# Nanobody replacements against a Prevotella leucine-rich repeat protein

The target is a leucine-rich repeat protein from Prevotella sp.

Target sequence: METIDNGAFACSRIEQINIPSHIKTIGLSAFRNTGLKSLVIEKSDDDSEKCMICRQAFKHCMQLKKVYLSKNVCLNDDTVFSDCPVLKTIEFDNPEVACK

Starting nanobody, numbered sequentially rather than by an antibody scheme: QVQLQESGGGLEQAGDSLRLSCAASGLTLSDYSSGWFRQAPGKEREFVAYIAKSNGIEYYTNSVKGRFTISRDNAKNTVYLQMNSLKPEDTAVYYCARSSSNAPPNSASGIDYWGQGTQVTVSS

Structure prediction before any mutation:
């Protein structure tokens, strides 16, 4: 099982990241207040492989503008992208398997 | 008592535009994440668009991005779906939906309240 721990990259200077499809959890505030401009969570062919993104994981990402969430992604709640002032829309794939 | 009332459905030609409205009563829509699902004949109800309560971010399924726009008018307690460049595959019953919590918008299981549905039919 792969987990990005709570707060793991908080306040880092990273500008982009591709998260592999085998990551099962992105923890609370894991990327809070980062320099991220884009986020990609890679697609898995196995619909049972889900990636849960926990509360405030990308809070205060002031430059985050491009987000693609694959069908394997579940958001814990609507605070995942709070205070992202340049993020206006997010594209989801329709899931073949309901999130839980 | 909570009610969601859809309006604006109808018969359209491919390439046309249509605007759906969903007026809420018994609740304040800005306190909830809300949006639209659709169900074509013989298919499961699928996510279309969603607007998050906390930050107003708009979420779209890939097949409608660039063509459909969700919006919310808090003063009128109403959520809208502007549907441009309609295609025959957009033919479905469209349901207004309110999330039960901070649940993700792409699953029907996280929805507390559904409207009655409004039919949209797009001919080629």
């Amino acid at each position: 099982m792969e987990t990005i721990d709570n707060g793991a990259f908080a306040c880092s200077r990273i500008e982009q990241i591709n998260i592999p499809s085998h990551i099962k959890t992105i923890g609370l505030s894991a990327f809070r207040n980062t320099g991220l401009k884009s986020l990609v969570i890679e697609k898995s062919d196995d619909d049972s492989e889900k990636c849960m993104i926990c509360r405030q994981a990308f809070k205060h990402c002031m430059q985050l503008k491009k987000v693609y969430l694959s069908k394997n992604v579940c958001l814990n709640d609507d605070t995942v992208f709070s205070d992202c002032p340049v993020l206006k829309t997010i594209e989801f794939d329709n899931p073949e398997v309901a999130c839980k | 008592q909570v009610q969601l009332q859809e309006s604006g459905g109808g018969l359209e030609q491919a390439g046309d535009s249509l605007r759906l409205s969903c007026a809420a009563s018994g609740l304040t829509l800005s306190d909830y994440s809300s949006g639209w699902f659709r169900q074509a004949p013989g298919k499961e109800r699928e996510f279309v668009a969603y607007i998050a309560k906390s930050n107003g971010i708009e979420y779209y399924t890939n097949s409608v991005k660039g063509r459909f726009t969700i919006s919310r008018d808090n003063a009128k307690n109403t959520v809208y779906l502007q549907m441009n460049s309609l295609k025959p595959e957009d033919t479905a019953v469209y349901y207004c939906a309110r999330s039960s919590s901070n649940a993700p918008p792409n699953s029907a299981s996280g929805i507390d309240y559904w409207g009655q549905g409004t039919q949209v039919t797009v001919s080629s």

Nothing here is measured: every structure and every effect on binding is a model's prediction.

## Trial 1: A103G + S107Y

Binding after A103G + S107Y is predicted to be stronger than in the starting design. Both replacements lie in CDR3. A103 has no consistent contact, whereas G103 brushes the target's D77 and D78. S107 only grazes target C99, while the larger Y107 rests against it. Added loop freedom and added aromatic surface may each help, but their contributions cannot be separated. The pair is kept, and this design becomes the reference, the baseline for comparison and further replacements.

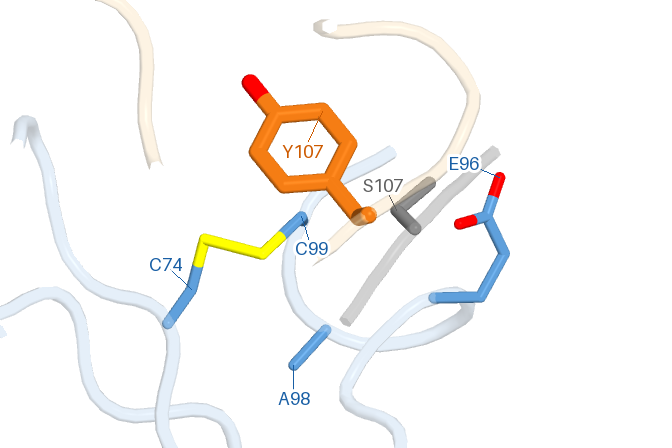
S107Y near target C74, E96, A98 and C99, with the old side chain gray, the new one orange and target residues blue. In every panel, a dashed line is a polar contact in that particular model; the discussion ignores those that don't recur across predictions.

## Trial 2: G103K

The G103K variant is predicted to leave this binder less able to bind the target. Lysine might seem a natural partner for the target's acidic D77 and D78, but it forms no salt bridge. It gives up glycine's light contact with them and merely skims target N76. The long side chain probably suits this stretch of CDR3 poorly, and G103 stays.

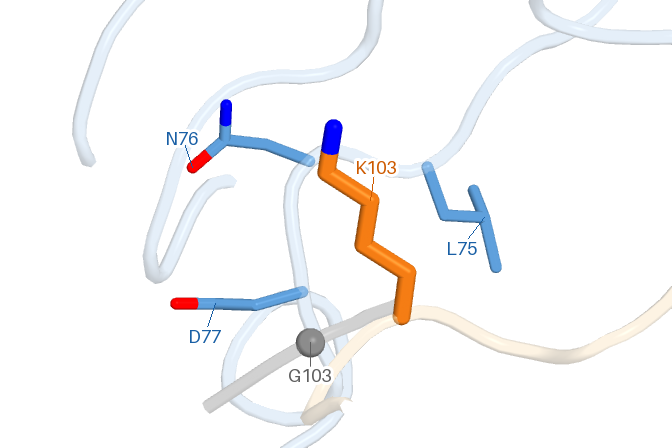
G103K beside target L75, N76 and D77.

## Trial 3: E58P

Following E58P, the modelled complex is less stable. In CDR2, E58 forms backbone hydrogen bonds with target K88 and I90, as neighboring strands do in a sheet, and lies against T89. Proline touches K88 and T89 and keeps the bond to I90, but loses the bond to K88. Its backbone nitrogen has no hydrogen to donate, which likely explains the cost. E58 is retained.

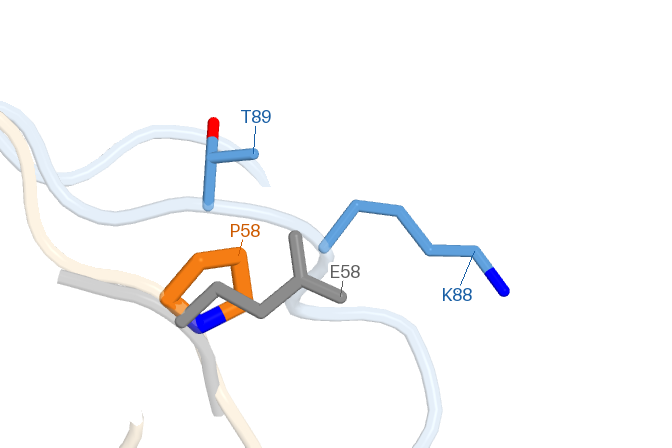
E58P beside target K88 and T89.

## Trial 4: N55I

N55I makes predicted binding weaker. The CDR2 residue N55 hydrogen-bonds to the backbone of F81, in a target loop. Isoleucine's side chain cannot do this, and it makes only glancing contact with target D78 and F81. A polar bond appears to be traded for very little hydrophobic contact, so the reference keeps N55.

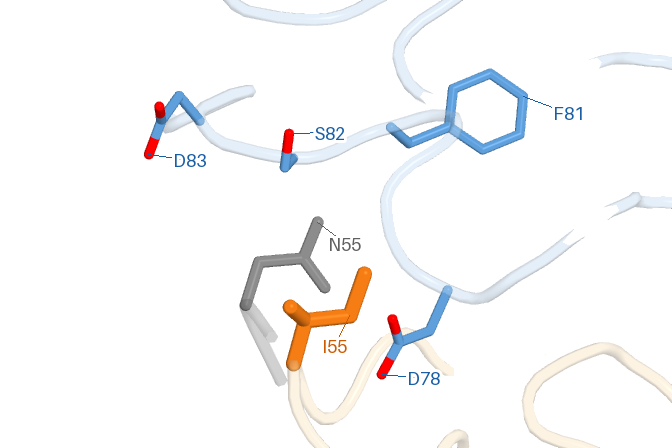
N55I near target D78, F81, S82 and D83.

## Trial 5: E58K + G103S

Binding after E58K + G103S is computed to be about the same. K58 preserves the backbone bonds to target K88 and I90 but loses the contact with T89. S103 leaves the target's D77 and D78 to lie against L75, and the binder settles in a different position.

Backbone pairing does not depend on side-chain charge, which may be why the charge reversal is tolerated here. One replacement could also be offsetting the other. Neither is carried forward.

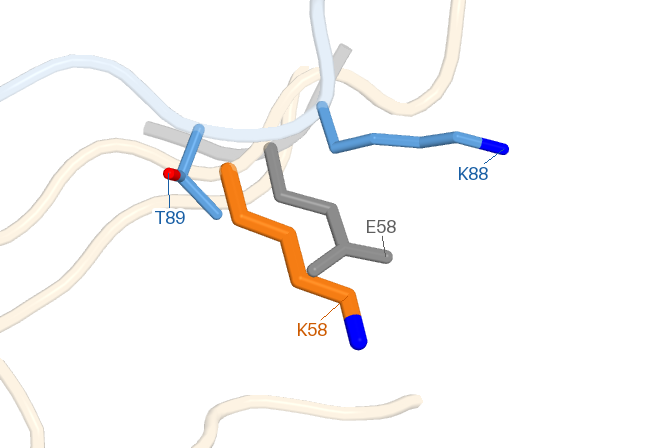
E58K beside target K88 and T89.

## Trial 6: N106Q

The N106Q variant is expected to be less able to bind the target. N106, in CDR3, sits against target F92 and P95. Glutamine keeps F92 and adds a hydrogen bond to the backbone of V73, but loses P95. The amide is the same with a longer reach, so the snug fit of the shorter side chain seems to matter more than the new bond. N106 stays.

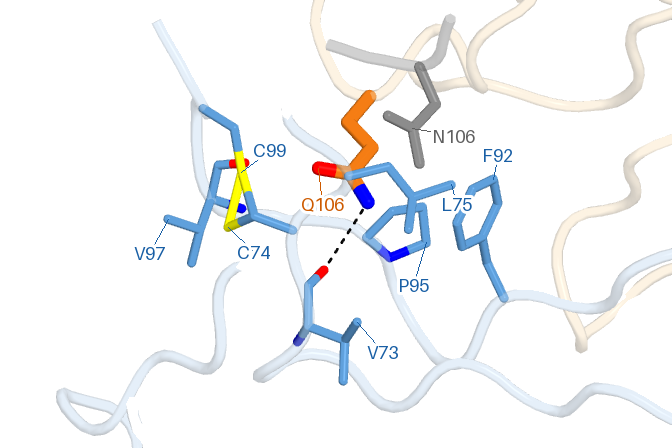
N106Q among target V73, C74, L75, F92, P95, V97 and C99.

## Trial 7: G103L

Following G103L, the complex is predicted to be less stable. Leucine presses against target L75, D77 and D78, making fuller contact than glycine does. However, the binder moves, and its E58, Y59 and N106 lose their contacts with target T89, L75 and F92, respectively.

Together with the lysine result, this suggests that position 103 accommodates bulk poorly. A local gain can cost contacts across the interface. G103 remains.

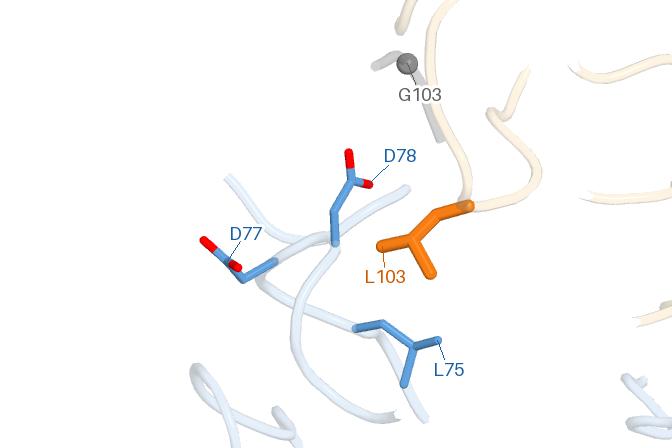
G103L near target L75, D77 and D78, with the old binder superimposed on the new pose.

## Trial 8: A52L

A52L makes modelled binding stronger. In CDR2, A52 just grazes target D78, and leucine has no lasting contact with the target at all. The binder repositions: its framework F37 meets target V97, T61 hydrogen-bonds to the backbone of N94, and N102 leans on D78, while Y107 leaves C99.

The benefit is presumably indirect, perhaps through how leucine supports the binder's own loops. A52L joins the reference.

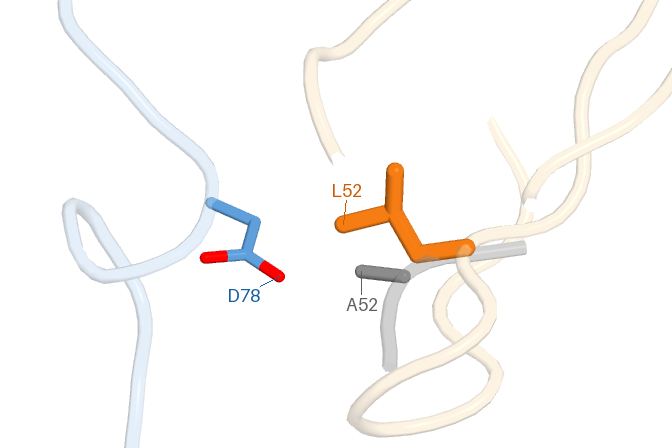
A52L near target D78.

## Trial 9: P104G

Binding after P104G is predicted to be stronger. P104, in CDR3, rests on target L75, which glycine hardly reaches, but the binder's Y107 now takes up contact with L75. Exchanging a rigid ring for a flexible backbone may let the loop settle better against this hydrophobic strand residue. P104G is carried forward.

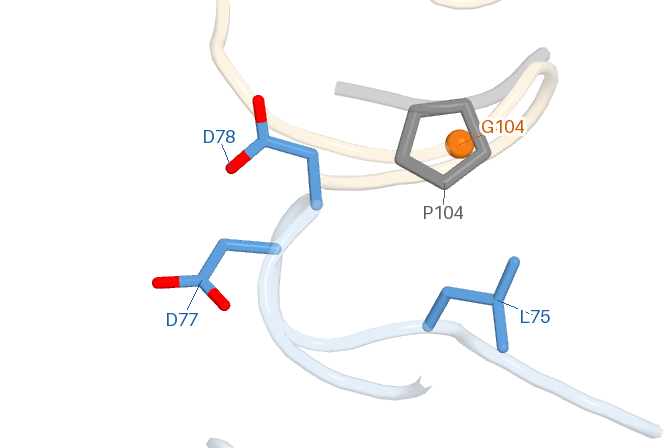
P104G beside target L75, D77 and D78.

## Trial 10: G110A

The G110A variant is predicted to be better able to bind the target. G110, late in CDR3, brushes target A98, whereas alanine makes no regular contact. The gains come earlier in the loop: N106 forms hydrogen bonds with the backbone of target L75 and A98, and A108 lies against K100. The binder's Y107 and W114 lose their contacts with target L75 and V97, respectively.

Alanine restricts the backbone more than glycine does and may steady a shape suited to these bonds. G110A enters the reference.

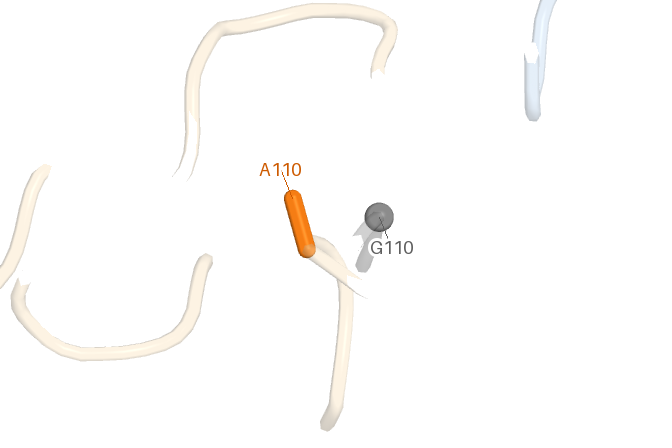
G110A, with the old binder superimposed on the new pose and no target residue close enough to draw.

## Trial 11: N102S

Following N102S, the computed complex is less stable. Serine keeps this CDR3 position's backbone bond with target D78 and sits closely against that residue, as the binder's L52 now does too. Farther along the loop, however, P105 loses target L75, and N106 loses its hydrogen bonds to the backbone of L75 and E96. Asparagine may help hold the rest of CDR3 in place, and N102 is retained.

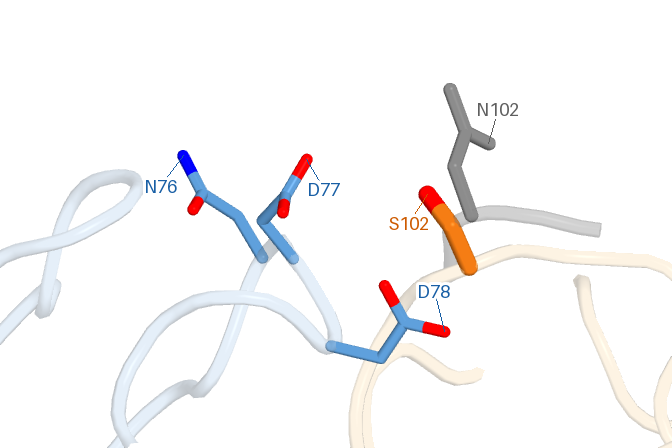
N102S beside target N76, D77 and D78.

## Trial 12: S101K

S101K makes essentially no difference to predicted binding. Neither serine nor lysine maintains a target contact from this CDR3 position, so the added length and charge apparently have nothing to act on. The reference keeps S101.

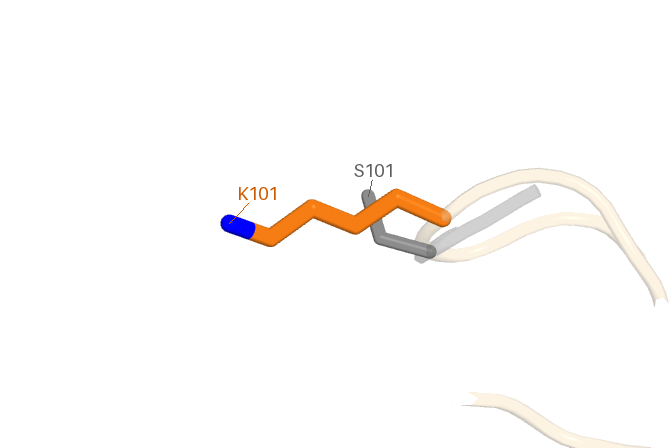
S101K, with no target residue close enough to draw.

## Trial 13: P105R + A108V

Binding after P105R + A108V is predicted to be much weaker. Both replacements are in CDR3. P105 nestles against the hydrophobic L75 and F92 of the target, and arginine exchanges these contacts for a hydrogen bond to the backbone of N76. A108 pairs its backbone with target C99 and touches K100, whereas valine contacts and hydrogen-bonds to E96 instead.

The framework also suffers, with F37 leaving target V97 and T61 losing its bond to N94. The larger side chains probably misalign the loop, though the loss cannot be assigned to either alone. Both are dropped.

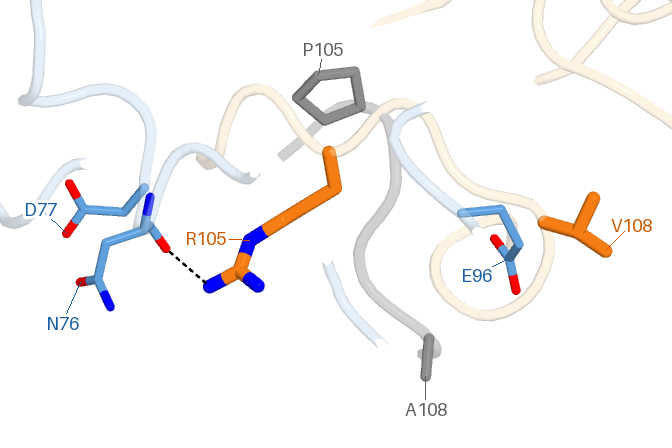
P105R + A108V near target N76, D77 and E96, with the old binder superimposed on the new pose.

## Trial 14: N102S + N106Q

The N102S + N106Q variant is expected to be far less able to bind the target. S102 keeps the backbone bond with target D78 and adds contact with D77. In the current reference, N106 hydrogen-bonds to the backbone of target V73, L75 and E96, pairs its own backbone with A98 and C99, and touches F92 and P95. Glutamine retains only V73 and F92, and the binder's F37 and T61 lose their contacts as well.

Each replacement is unfavorable alone in the predictions, N106Q on an earlier reference. The collapse of the network around position 106 plausibly adds to the cost here. Both asparagines stay.

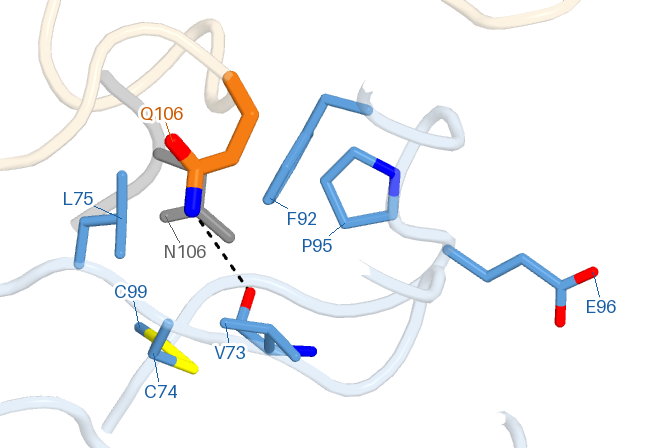
N106Q among target V73, C74, L75, F92, P95, E96 and C99.

## Trial 15: E58N

Following E58N, the modelled complex is much less stable. Asparagine keeps the backbone bonds with target K88 and I90 but loses contact with T89. Over in CDR3, P105 leaves target L75, and N106 loses its bonds to L75 and E96.

Losing T89 is unlikely to be the whole reason, since the lysine in trial 5 loses it too. A long side chain may better support the strand pairing, but the local contacts do not explain the size of the effect. E58 remains.

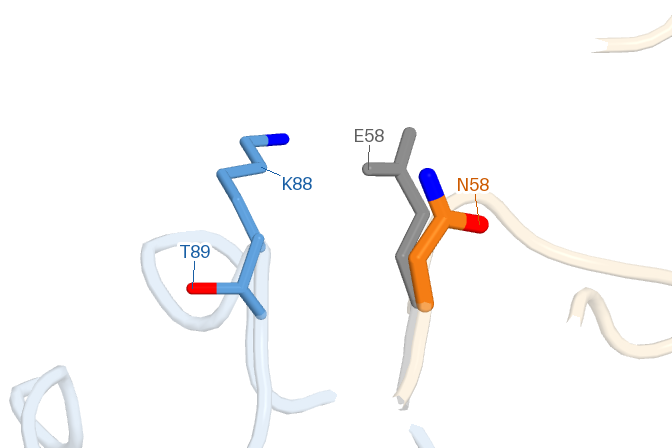
E58N beside target K88 and T89.

## Trial 16: G104W

G104W makes predicted binding far weaker. G104 lies in light contact with target L75, N76, D77 and D78. With tryptophan, the binder cannot be placed reliably on the target, so there are no new contacts to interpret. The large ring probably lacks room here, consistent with the gain on replacing proline with glycine. G104 is kept.

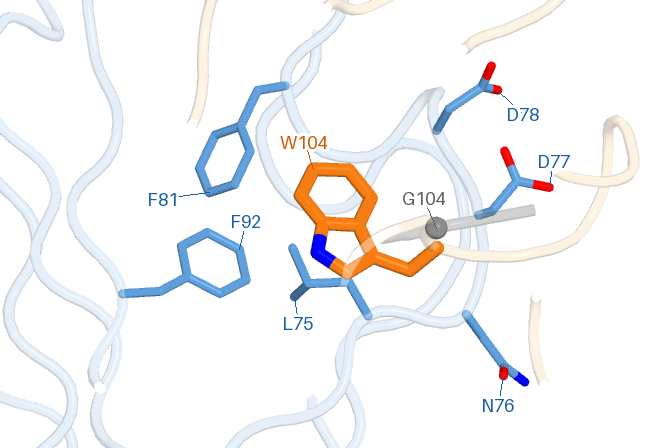
G104W near target L75, N76, D77, D78, F81 and F92.

## The final design

The best design is the reference from trial 10, carrying A52L + A103G + P104G + S107Y + G110A. It is predicted to bind far better than the starting nanobody, and its interface is modelled with confidence.

Final sequence: QVQLQESGGGLEQAGDSLRLSCAASGLTLSDYSSGWFRQAPGKEREFVAYILKSNGIEYYTNSVKGRFTISRDNAKNTVYLQMNSLKPEDTAVYYCARSSSNGGPNYASAIDYWGQGTQVTVSS

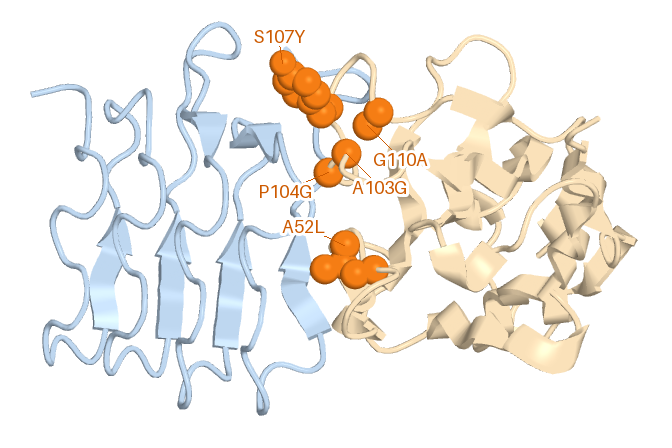
The whole final complex, with the target pale blue, the binder pale orange and side chains that differ from the start as orange spheres.

## What this target wants from a binder

The predictions favor a binder strand that pairs with the target's K88 to F92 segment, through the backbones of E58 and Y60. Glutamate suits position 58, lysine is tolerated alongside G103S, and proline and asparagine are disfavored. Nearby, the binder's hydrophobic I57 and aromatic Y59 cover target L87, I90, L75 and F92, while N55 supplies a polar side chain for the backbone of F81. The framework contributes too: F37 and F47 meet target V97 and P95, and T61, N62 and K65 engage E91, D93 and N94.

In CDR3, the predictions favor asparagine at 102, beside target D78, and especially at 106, where its short amide fits among target backbone groups. The favored loop also has compact P105 against target L75 and F92, aromatic Y107 against M52 and N76, and small A108 paired with C99, although none of these three is tested alone. Glycine is favored at 103 and 104, and L52 and A110 appear to help without touching the target.

The replacements to avoid, according to the predictions, are bulky side chains at 103 or 104, a longer amide at 106, serine at 102, isoleucine at 55, and P105R with A108V. Added contact around target D77 and D78 is a poor trade when it disturbs the binder's hold on L75, F92 and the target's exposed backbone.